Scientist: The target is an oxidoreductase from Gammaproteobacteria, or possibly one domain of it: MPKPAKGNTPQPENPAKLIVDGAVTTNEWQLVSREEAPQNLGADTLETTRLILPLEAWKTAKTELGDQSLRLGVWLDSDEAADLLGEDARALSVIAVHFPSFADGRGFTTGRLLRERYGFRGELRAVGNFMRDQLTYLRRCGFNAFAFQGDEPLEKLLASLHDFSDSYQAAVDQPVPLFRRRGLA

The starting design is a 71-residue minibinder: QSEEEEEKEEMLEFLEEDLRQLERILRRLAKNKDDEEAREKYEKFLMFYESLKEYYYYIRGKLEEIRRERQ

In silico complex, binder last:
């Protein structure tokens, strides 16, 4: 099945707050679109601004800035596989994976490879169009940050994570009753 | 065996695990067909499942190409 062509996918939006490690957190990163990606970054910009660049712009920054490019984040679109970062992923602080549609599940595999094959230990963000009911799945793939699109209070999103995870886990692989799992933390 | 081949094999393992889990979720939601909320979730998870299954066969096809070319 052919993938959507690059450039026809909606660009991800960057909310003022997101969920990181189960907590509502102020978003200190600017998610840069492909059209707005800077061609040159100065050291002053790197010290004052936290930018998540599209992959191609990040690769250019790596070539020009060397290790200072590690102060940047990078985002991968749905058709940009984990191997395009490869071993570089290990040293990054933030990687975002874009989900242009809730039905496009390629980012789940991308996140798993970043964690399990390439050893990424930083913040792995899901950005774009994903369902609240997918948040537990994203977490199992290694995502710990969720930039959900929309106006719904983040507290409701956190509650949805808890409810779905307990139900799903009990049905699939855990015989332990829900009231006992609360004490296993 | 190349790094590309190993990566594709890992991707297929992940996808197979995910597809199995989605099948169980879909089966559970299907038991509650009379509940409109459960039916809506079923339809969305089915779209997700079908898309992921297409991706699985795409990756499997790529792996078969790599193995054929290594011959």
């Amino acid at each position: 099945m052919p993938k959507p062509a690059k450039g026809n996918t909606p660009q991800p939006e960057n909310p003022a707050k997101l969920i990181v490690d189960g907590a509502v957190t102020t978003n200190e990163w600017q998610l840069v679109s492909r059209e707005e990606a800077p061609q040159n970054l100065g050291a002053d910009t790197l010290e004052t601004t936290r930018l998540i660049l599209p992959l191609e712009a990040w690769k250019t920054a790596k070539t020009e800035l060397g290790d200072q490019s590690l102060r940047l984040g990078v985002w991968l679109d749905s058709d940009e596989a984990a191997d395009l970062l490869g071993e570089d992923a290990r040293a990054l602080s933030v990687i975002a994976v874009h989900f242009p549609s809730f039905a496009d599940g390629r980012g789940f595999t991308t996140g798993r490879l970043l964690r399990e094959r390439y050893g990424f230990r930083g913040e792995l963000r899901a950005v774009g169009n994903f369902m609240r009911d997918q948040l537990t799945y994203l977490r199992r793939c290694g995502f710990n940050a969720f930039a959900f699109q929309g106006d719904e209070p983040l507290e409701k999103l956190l509650a949805s994570l808890h409810d779905f995870s307990d139900s799903y886990q009990a049905a699939v692989d855990q015989p332990v009753p829900l009231f006992r799992r609360r004490g296993l933390a | 065996q190349s790094e590309e081949e190993e990566e594709k094999e890992e991707m297929l393992e992940f996808l197979e695990e995910d597809l199995r889990q989605l099948e169980r979720i879909l089966r559970r939601l299907a038991k509650n067909k009379d509940d409109e909320e459960a039916r809506e979730k079923y339809e969305k998870f089915l779209m997700f499942y079908e898309s992921l299954k297409e991706y699985y066969y795409y990756i499997r096809g790529k792996l078969e190409e790599i193995r054929r070319e290594r011959q």

Where do they meet?

Colleague: The binder's first helix lies along the target's Thr109, Arg112, Leu113, Arg117 and Tyr137. Its second covers the target's Phe102 loop, Phe108 and the stretch from Met131 to Gln134. All structures and outcomes here are computer predictions of binding, not measurements.

Scientist: What happens with F14Q and R28N together?

Colleague: The variant ranks far lower than the start. The binder's Phe14 rests against the target's Arg112, Leu113 and Glu116, while its Arg28 has no lasting contact. Putting polar glutamine beside Leu113 may be the cost, but the mutations aren't separated and the variant has no reliable pose.

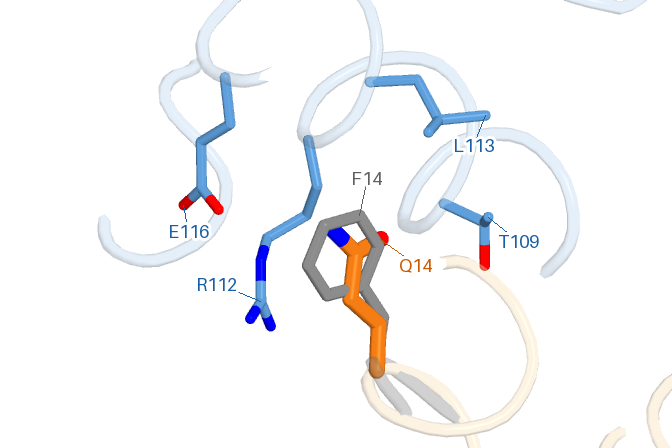
F14Q, overlaid on the earlier pose near Thr109, Arg112, Leu113 and Glu116, with the old side chain gray, the new one orange and target residues blue. Each close-up shows one of several predicted models, with close polar atoms joined by dashes; only those that persist from model to model count as bonds in the text.

Scientist: And R24Q, F45R and Y55N?

Colleague: That combination is computed to be strongly unfavorable. The binder's Arg24 makes no steady contact, but Phe45 lies against the target's Asp133 and Tyr55 against its Arg106. Losing those aromatic surfaces could explain it, though the new placement is too uncertain to say.

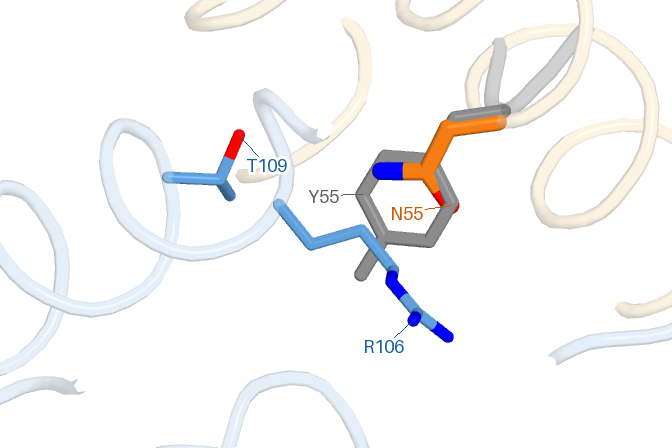
Y55N, overlaid on the earlier pose beside the target's Arg106 and Thr109.

Scientist: What about F48Y, L52V and E54A?

Colleague: They also rank much lower. In the start, the binder's Phe48 meets the target's Phe108 and Gln134, Leu52 meets Gly105, and Glu54 meets Met1. Tyrosine may bring a hydroxyl into a nonpolar spot, and valine has less reach and suits helices less well. No dependable structure emerges to distinguish these possibilities.

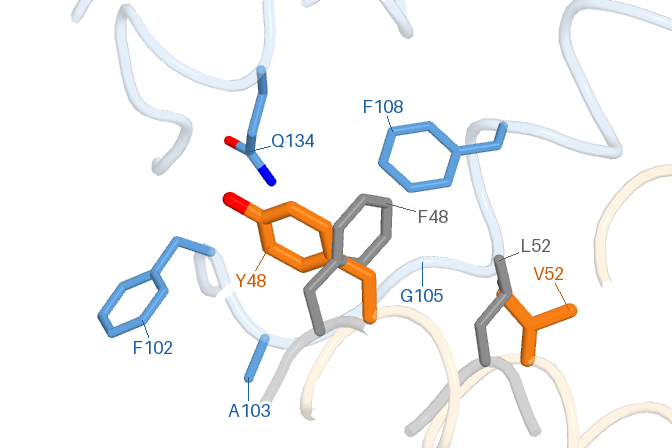
F48Y and L52V with the target's Phe102, Ala103, Gly105, Phe108 and Gln134.

Scientist: How does D18N fare alone?

Colleague: It ranks far below the start. The binder's Asp18 forms a salt bridge with the target's Arg112. Asparagine is nearly the same size but neutral, so I infer that the charge matters, although the variant can't be placed with confidence.

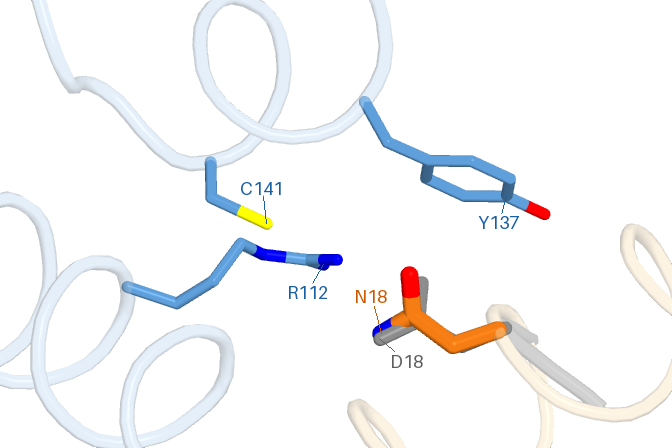
D18N, overlaid on the earlier pose near the target's Arg112, Tyr137 and Cys141.

Scientist: And E17Q with E54L?

Colleague: The pair is computed to be unfavorable. The binder's Glu17 also pairs with the target's Arg112, and glutamine removes that charge. But leucine replaces the glutamate beside the target's Met1 too, and with the pose unresolved, either could be responsible.

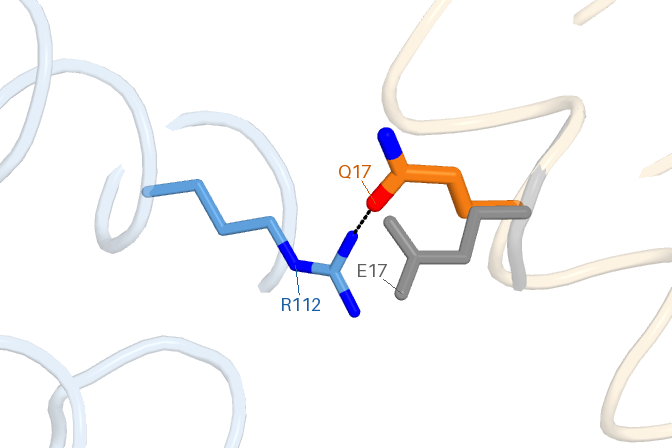
E17Q beside the target's Arg112.

Scientist: What does E7G do?

Colleague: It ranks lower, so the start remains the running best. The binder's Glu7 sits near the like charge of the target's Asp83, yet also packs against Asp83, Leu113 and Arg117. Glycine removes the repulsion along with the packing, and tends to loosen a helix. That may be a net loss, though no trustworthy pose shows it.

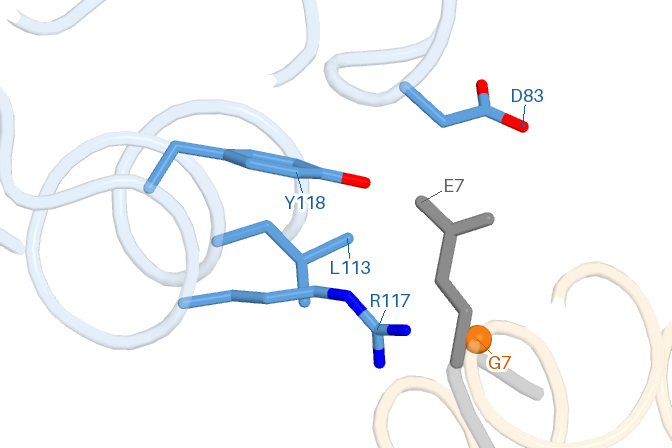
E7G near the target's Asp83, Leu113, Arg117 and Tyr118.

Scientist: How about E7F, F45W and S51N?

Colleague: This variant ranks far higher and becomes the running best. The binder's Phe7 keeps the glutamate's neighbors without its charge and reaches the target's Ala81 and Tyr118. Trp45 extends from the target's Asp133 to Met131, Gln134 and Tyr168. Asn51 hydrogen-bonds to the target's Ala103 backbone, as serine does.

The binder also shifts: its Leu15 meets the target's Thr109 and its Asp18 hydrogen-bonds to Tyr137, while its Leu22 and Ile25 leave that tyrosine. Broader aromatic packing plausibly helps, but no single mutation can take the credit.

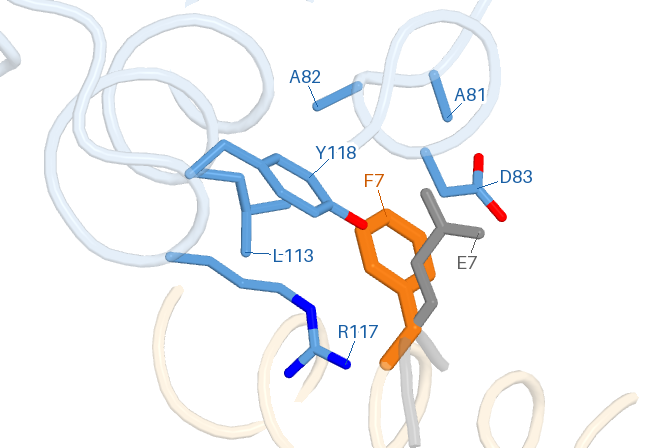
E7F among the target's Ala81, Ala82, Asp83, Leu113, Arg117 and Tyr118.

Scientist: On that background, what do D18N and M47W do?

Colleague: Together they are computed to be highly unfavorable. The binder's Asp18 hydrogen-bonds to the target's Thr109 and Tyr137 and forms a salt bridge with Arg112, whereas Asn18 keeps just a hydrogen bond to Arg112. Trp47 touches the target's Phe102 and Ala103, as methionine does. The pose moves, and the binder's Phe7 loses the target's Tyr118. Given its result alone, D18N is the likelier cause, though tryptophan may contribute.

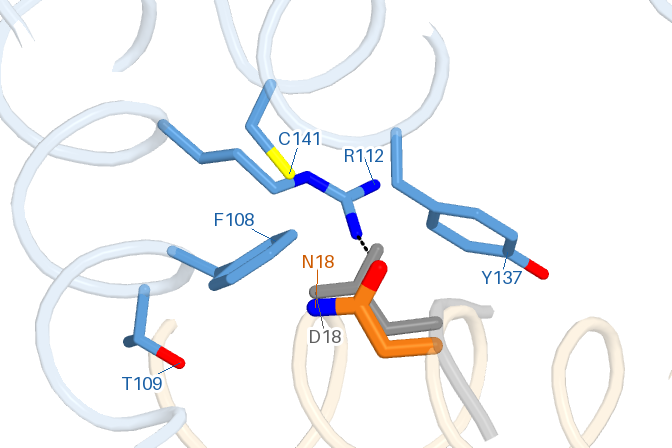
D18N with the target's Phe108, Thr109, Arg112, Tyr137 and Cys141.

Scientist: What about E54D?

Colleague: It ranks about level with the running best and isn't kept. The binder's Glu54 lies against the target's Met1 and hydrogen-bonds to its backbone. The shorter aspartate only grazes Met1 and Pro2, in a shifted pose. That contact with the chain's end seems to contribute little.

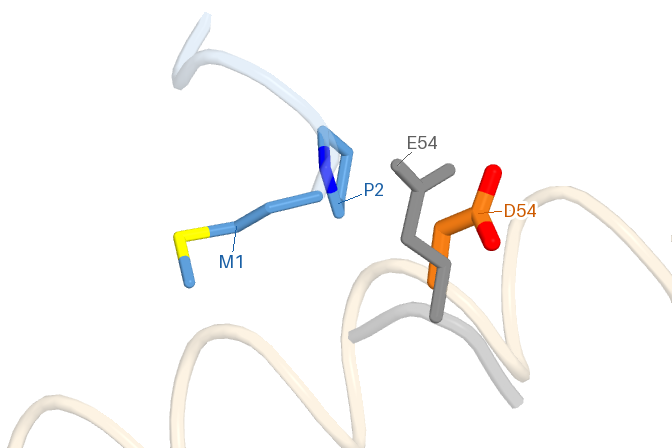
E54D near the target's Met1 and Pro2.

Scientist: And F14V?

Colleague: The mutation is computed to be favorable and is carried forward. The binder's Val14 still packs against the target's Arg112 and Leu113, but trades Glu116 for Thr109 as the pose adjusts. A compact nonpolar group may let the helices sit together better. So the ring is dispensable, and the earlier glutamine variant may have suffered from polarity or from its companion mutation.

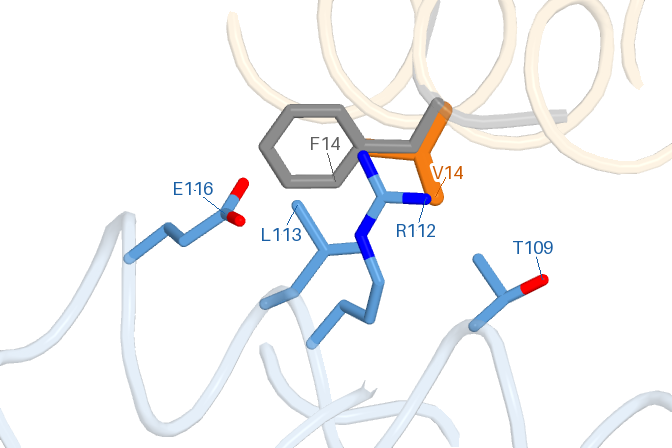
F14V with the target's Thr109, Arg112, Leu113 and Glu116.

Scientist: What comes of adding E17D and F48L?

Colleague: The variant ranks higher, making it the new running best. The binder's Asp17 keeps the salt bridge to the target's Arg112 and now packs against it too. Leu48 retains the target's Phe108, exchanging Gly105 and Gln134 for Ala103 and Asp104. Elsewhere, the binder's Gln21 gains a hydrogen bond to the target's Arg140, and its Met11 leaves Thr109. Both side chains shrink while staying acidic or nonpolar, which may improve the fit, but their effects aren't separated.

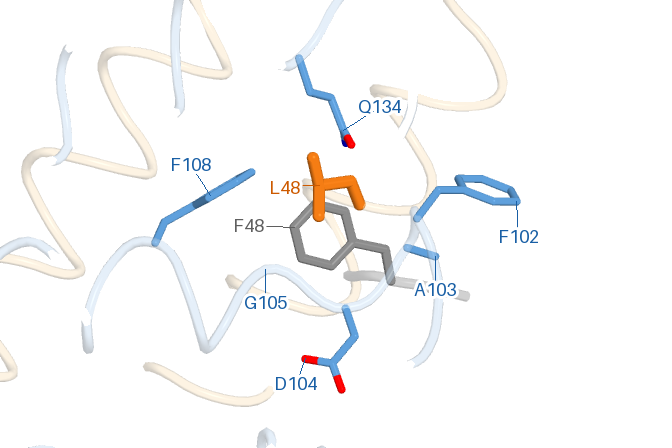
F48L among the target's Phe102, Ala103, Asp104, Gly105, Phe108 and Gln134.

Scientist: How does K44S compare?

Colleague: The ranking hardly changes, and lysine stays. The binder's Ser44 touches the target's Phe102 and Met131 just as Lys44 does, with small rearrangements nearby. Neither length nor charge appears essential there.

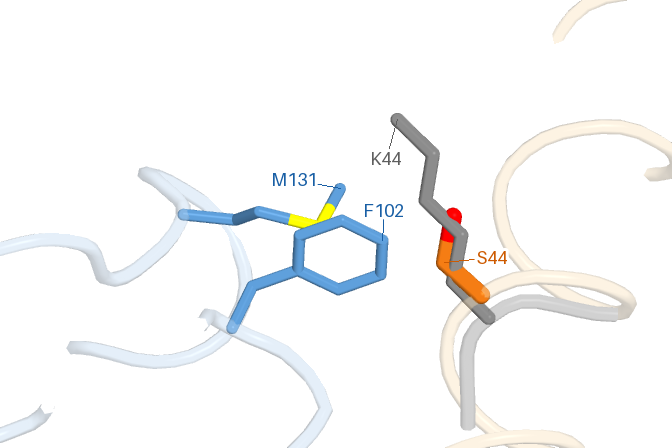
K44S beside the target's Phe102 and Met131.

Scientist: And L15I with N32H?

Colleague: They are computed to be roughly neutral, and neither is adopted. The binder's Ile15 sits against the target's Thr109 as leucine does, consistent with their similar size and chemistry. Its residue 32 has no persistent target contact in either form.

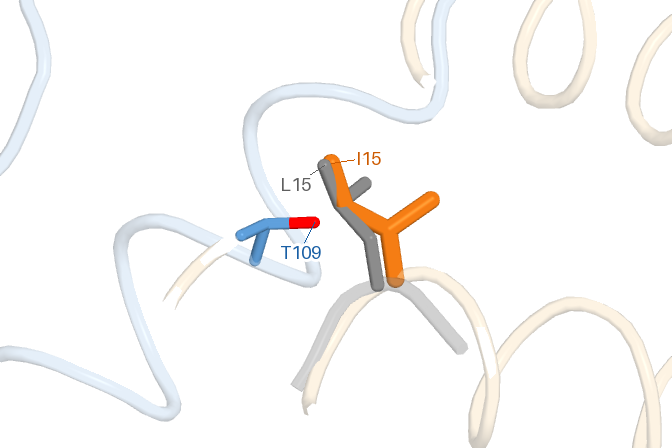
L15I beside the target's Thr109.

Scientist: What about D18N, K44S and L52Y?

Colleague: That variant ranks lower than the running best. The binder's Asn18 hydrogen-bonds to the target's Arg112 and contacts Tyr137, but the salt bridge and the bond to Thr109 are gone. Ser44 keeps the lysine's neighbors. Tyr52 stays on the target's Gly105, loses Arg106 and gains a hydrogen bond to Thr109. Since K44S alone makes little difference, I suspect the lost charge again, though tyrosine's share is unknown.

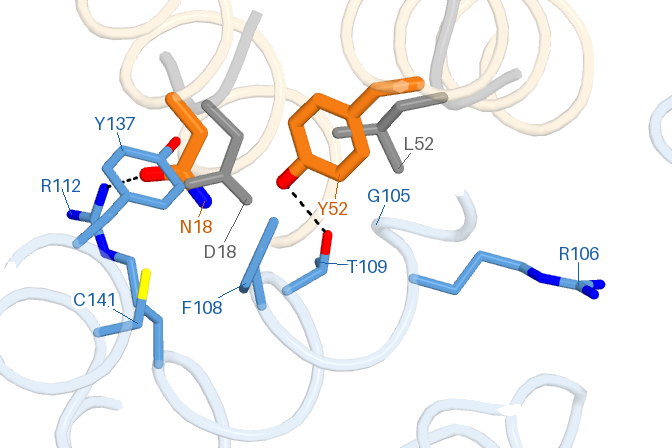
D18N and L52Y with the target's Gly105, Arg106, Phe108, Thr109, Arg112, Tyr137 and Cys141.

Scientist: What does K41L do?

Colleague: It is computed to be very unfavorable. The binder's Lys41 packs against the target's Asp133, and leucine removes a positive charge beside that acid. But no salt bridge is modelled there and the variant has no convincing pose, so the contacts don't fully explain so large a drop.

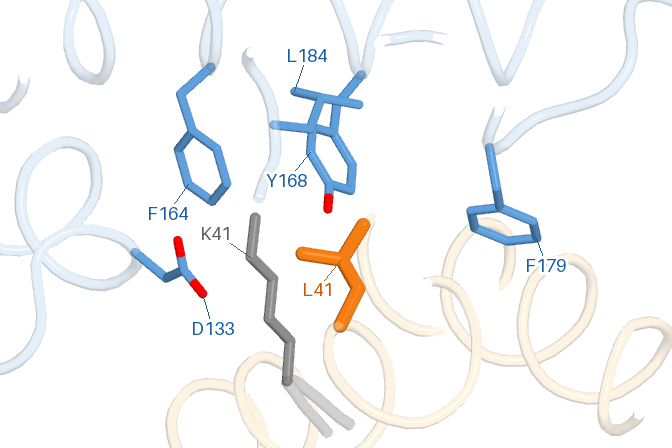
K41L with the target's Asp133, Phe164, Tyr168, Phe179 and Leu184.

Scientist: And N32H by itself?

Colleague: It ranks about the same and isn't retained. Neither asparagine nor histidine at this binder position steadily touches the target. This also suggests that L15I is close to neutral in the earlier pair.

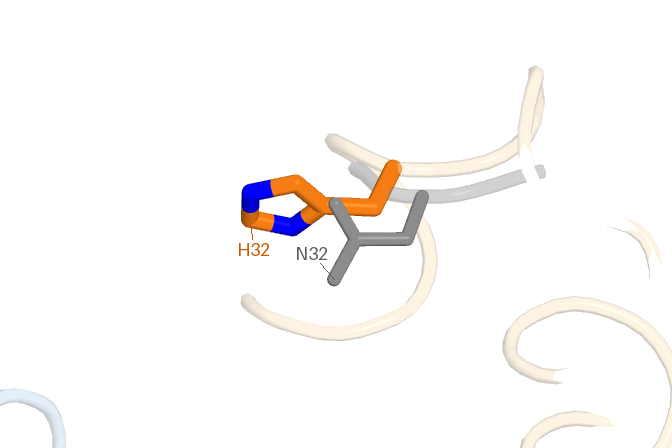
N32H, with no target residue near enough to be drawn.

Scientist: Which design is best overall?

Colleague: The one carrying E7F, F14V, E17D, F45W, F48L and S51N. It ranks far higher than the start, with a confidently predicted interface: QSEEEEFKEEMLEVLEDDLRQLERILRRLAKNKDDEEAREKYEKWLMLYENLKEYYYYIRGKLEEIRRERQ

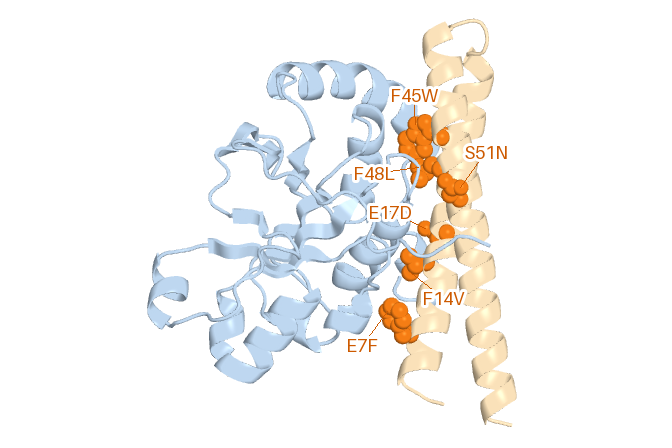
The final complex, with the target pale blue, the binder pale orange and side chains that differ from the start as orange spheres.

Scientist: So what does this target want from a binder?

Colleague: On the first helix, the predictions favor acids at binder positions 17 and 18, facing the target's Arg112. The case is strongest for Asp18, which also hydrogen-bonds to the target's Thr109 and Tyr137. They favor a compact nonpolar residue at 14 against the target's Leu113, and an aromatic at 7 reaching its Tyr118.

On the second helix, they favor keeping Lys41 by the target's Asp133, with tryptophan at 45 over Met131 and Gln134, leucine at 48 against Phe108, and a hydrogen-bonding side chain at 51 for the Ala103 backbone. The choices at 7, 17, 45, 48 and 51 are less certain because their gains come in combinations.

Binder positions 15, 32, 44 and 54 tolerate the isoleucine, histidine, serine and aspartate tried there. The clearest things to avoid for predicted binding are neutralizing Asp18, replacing Lys41 with leucine, and stripping position 7 down to glycine.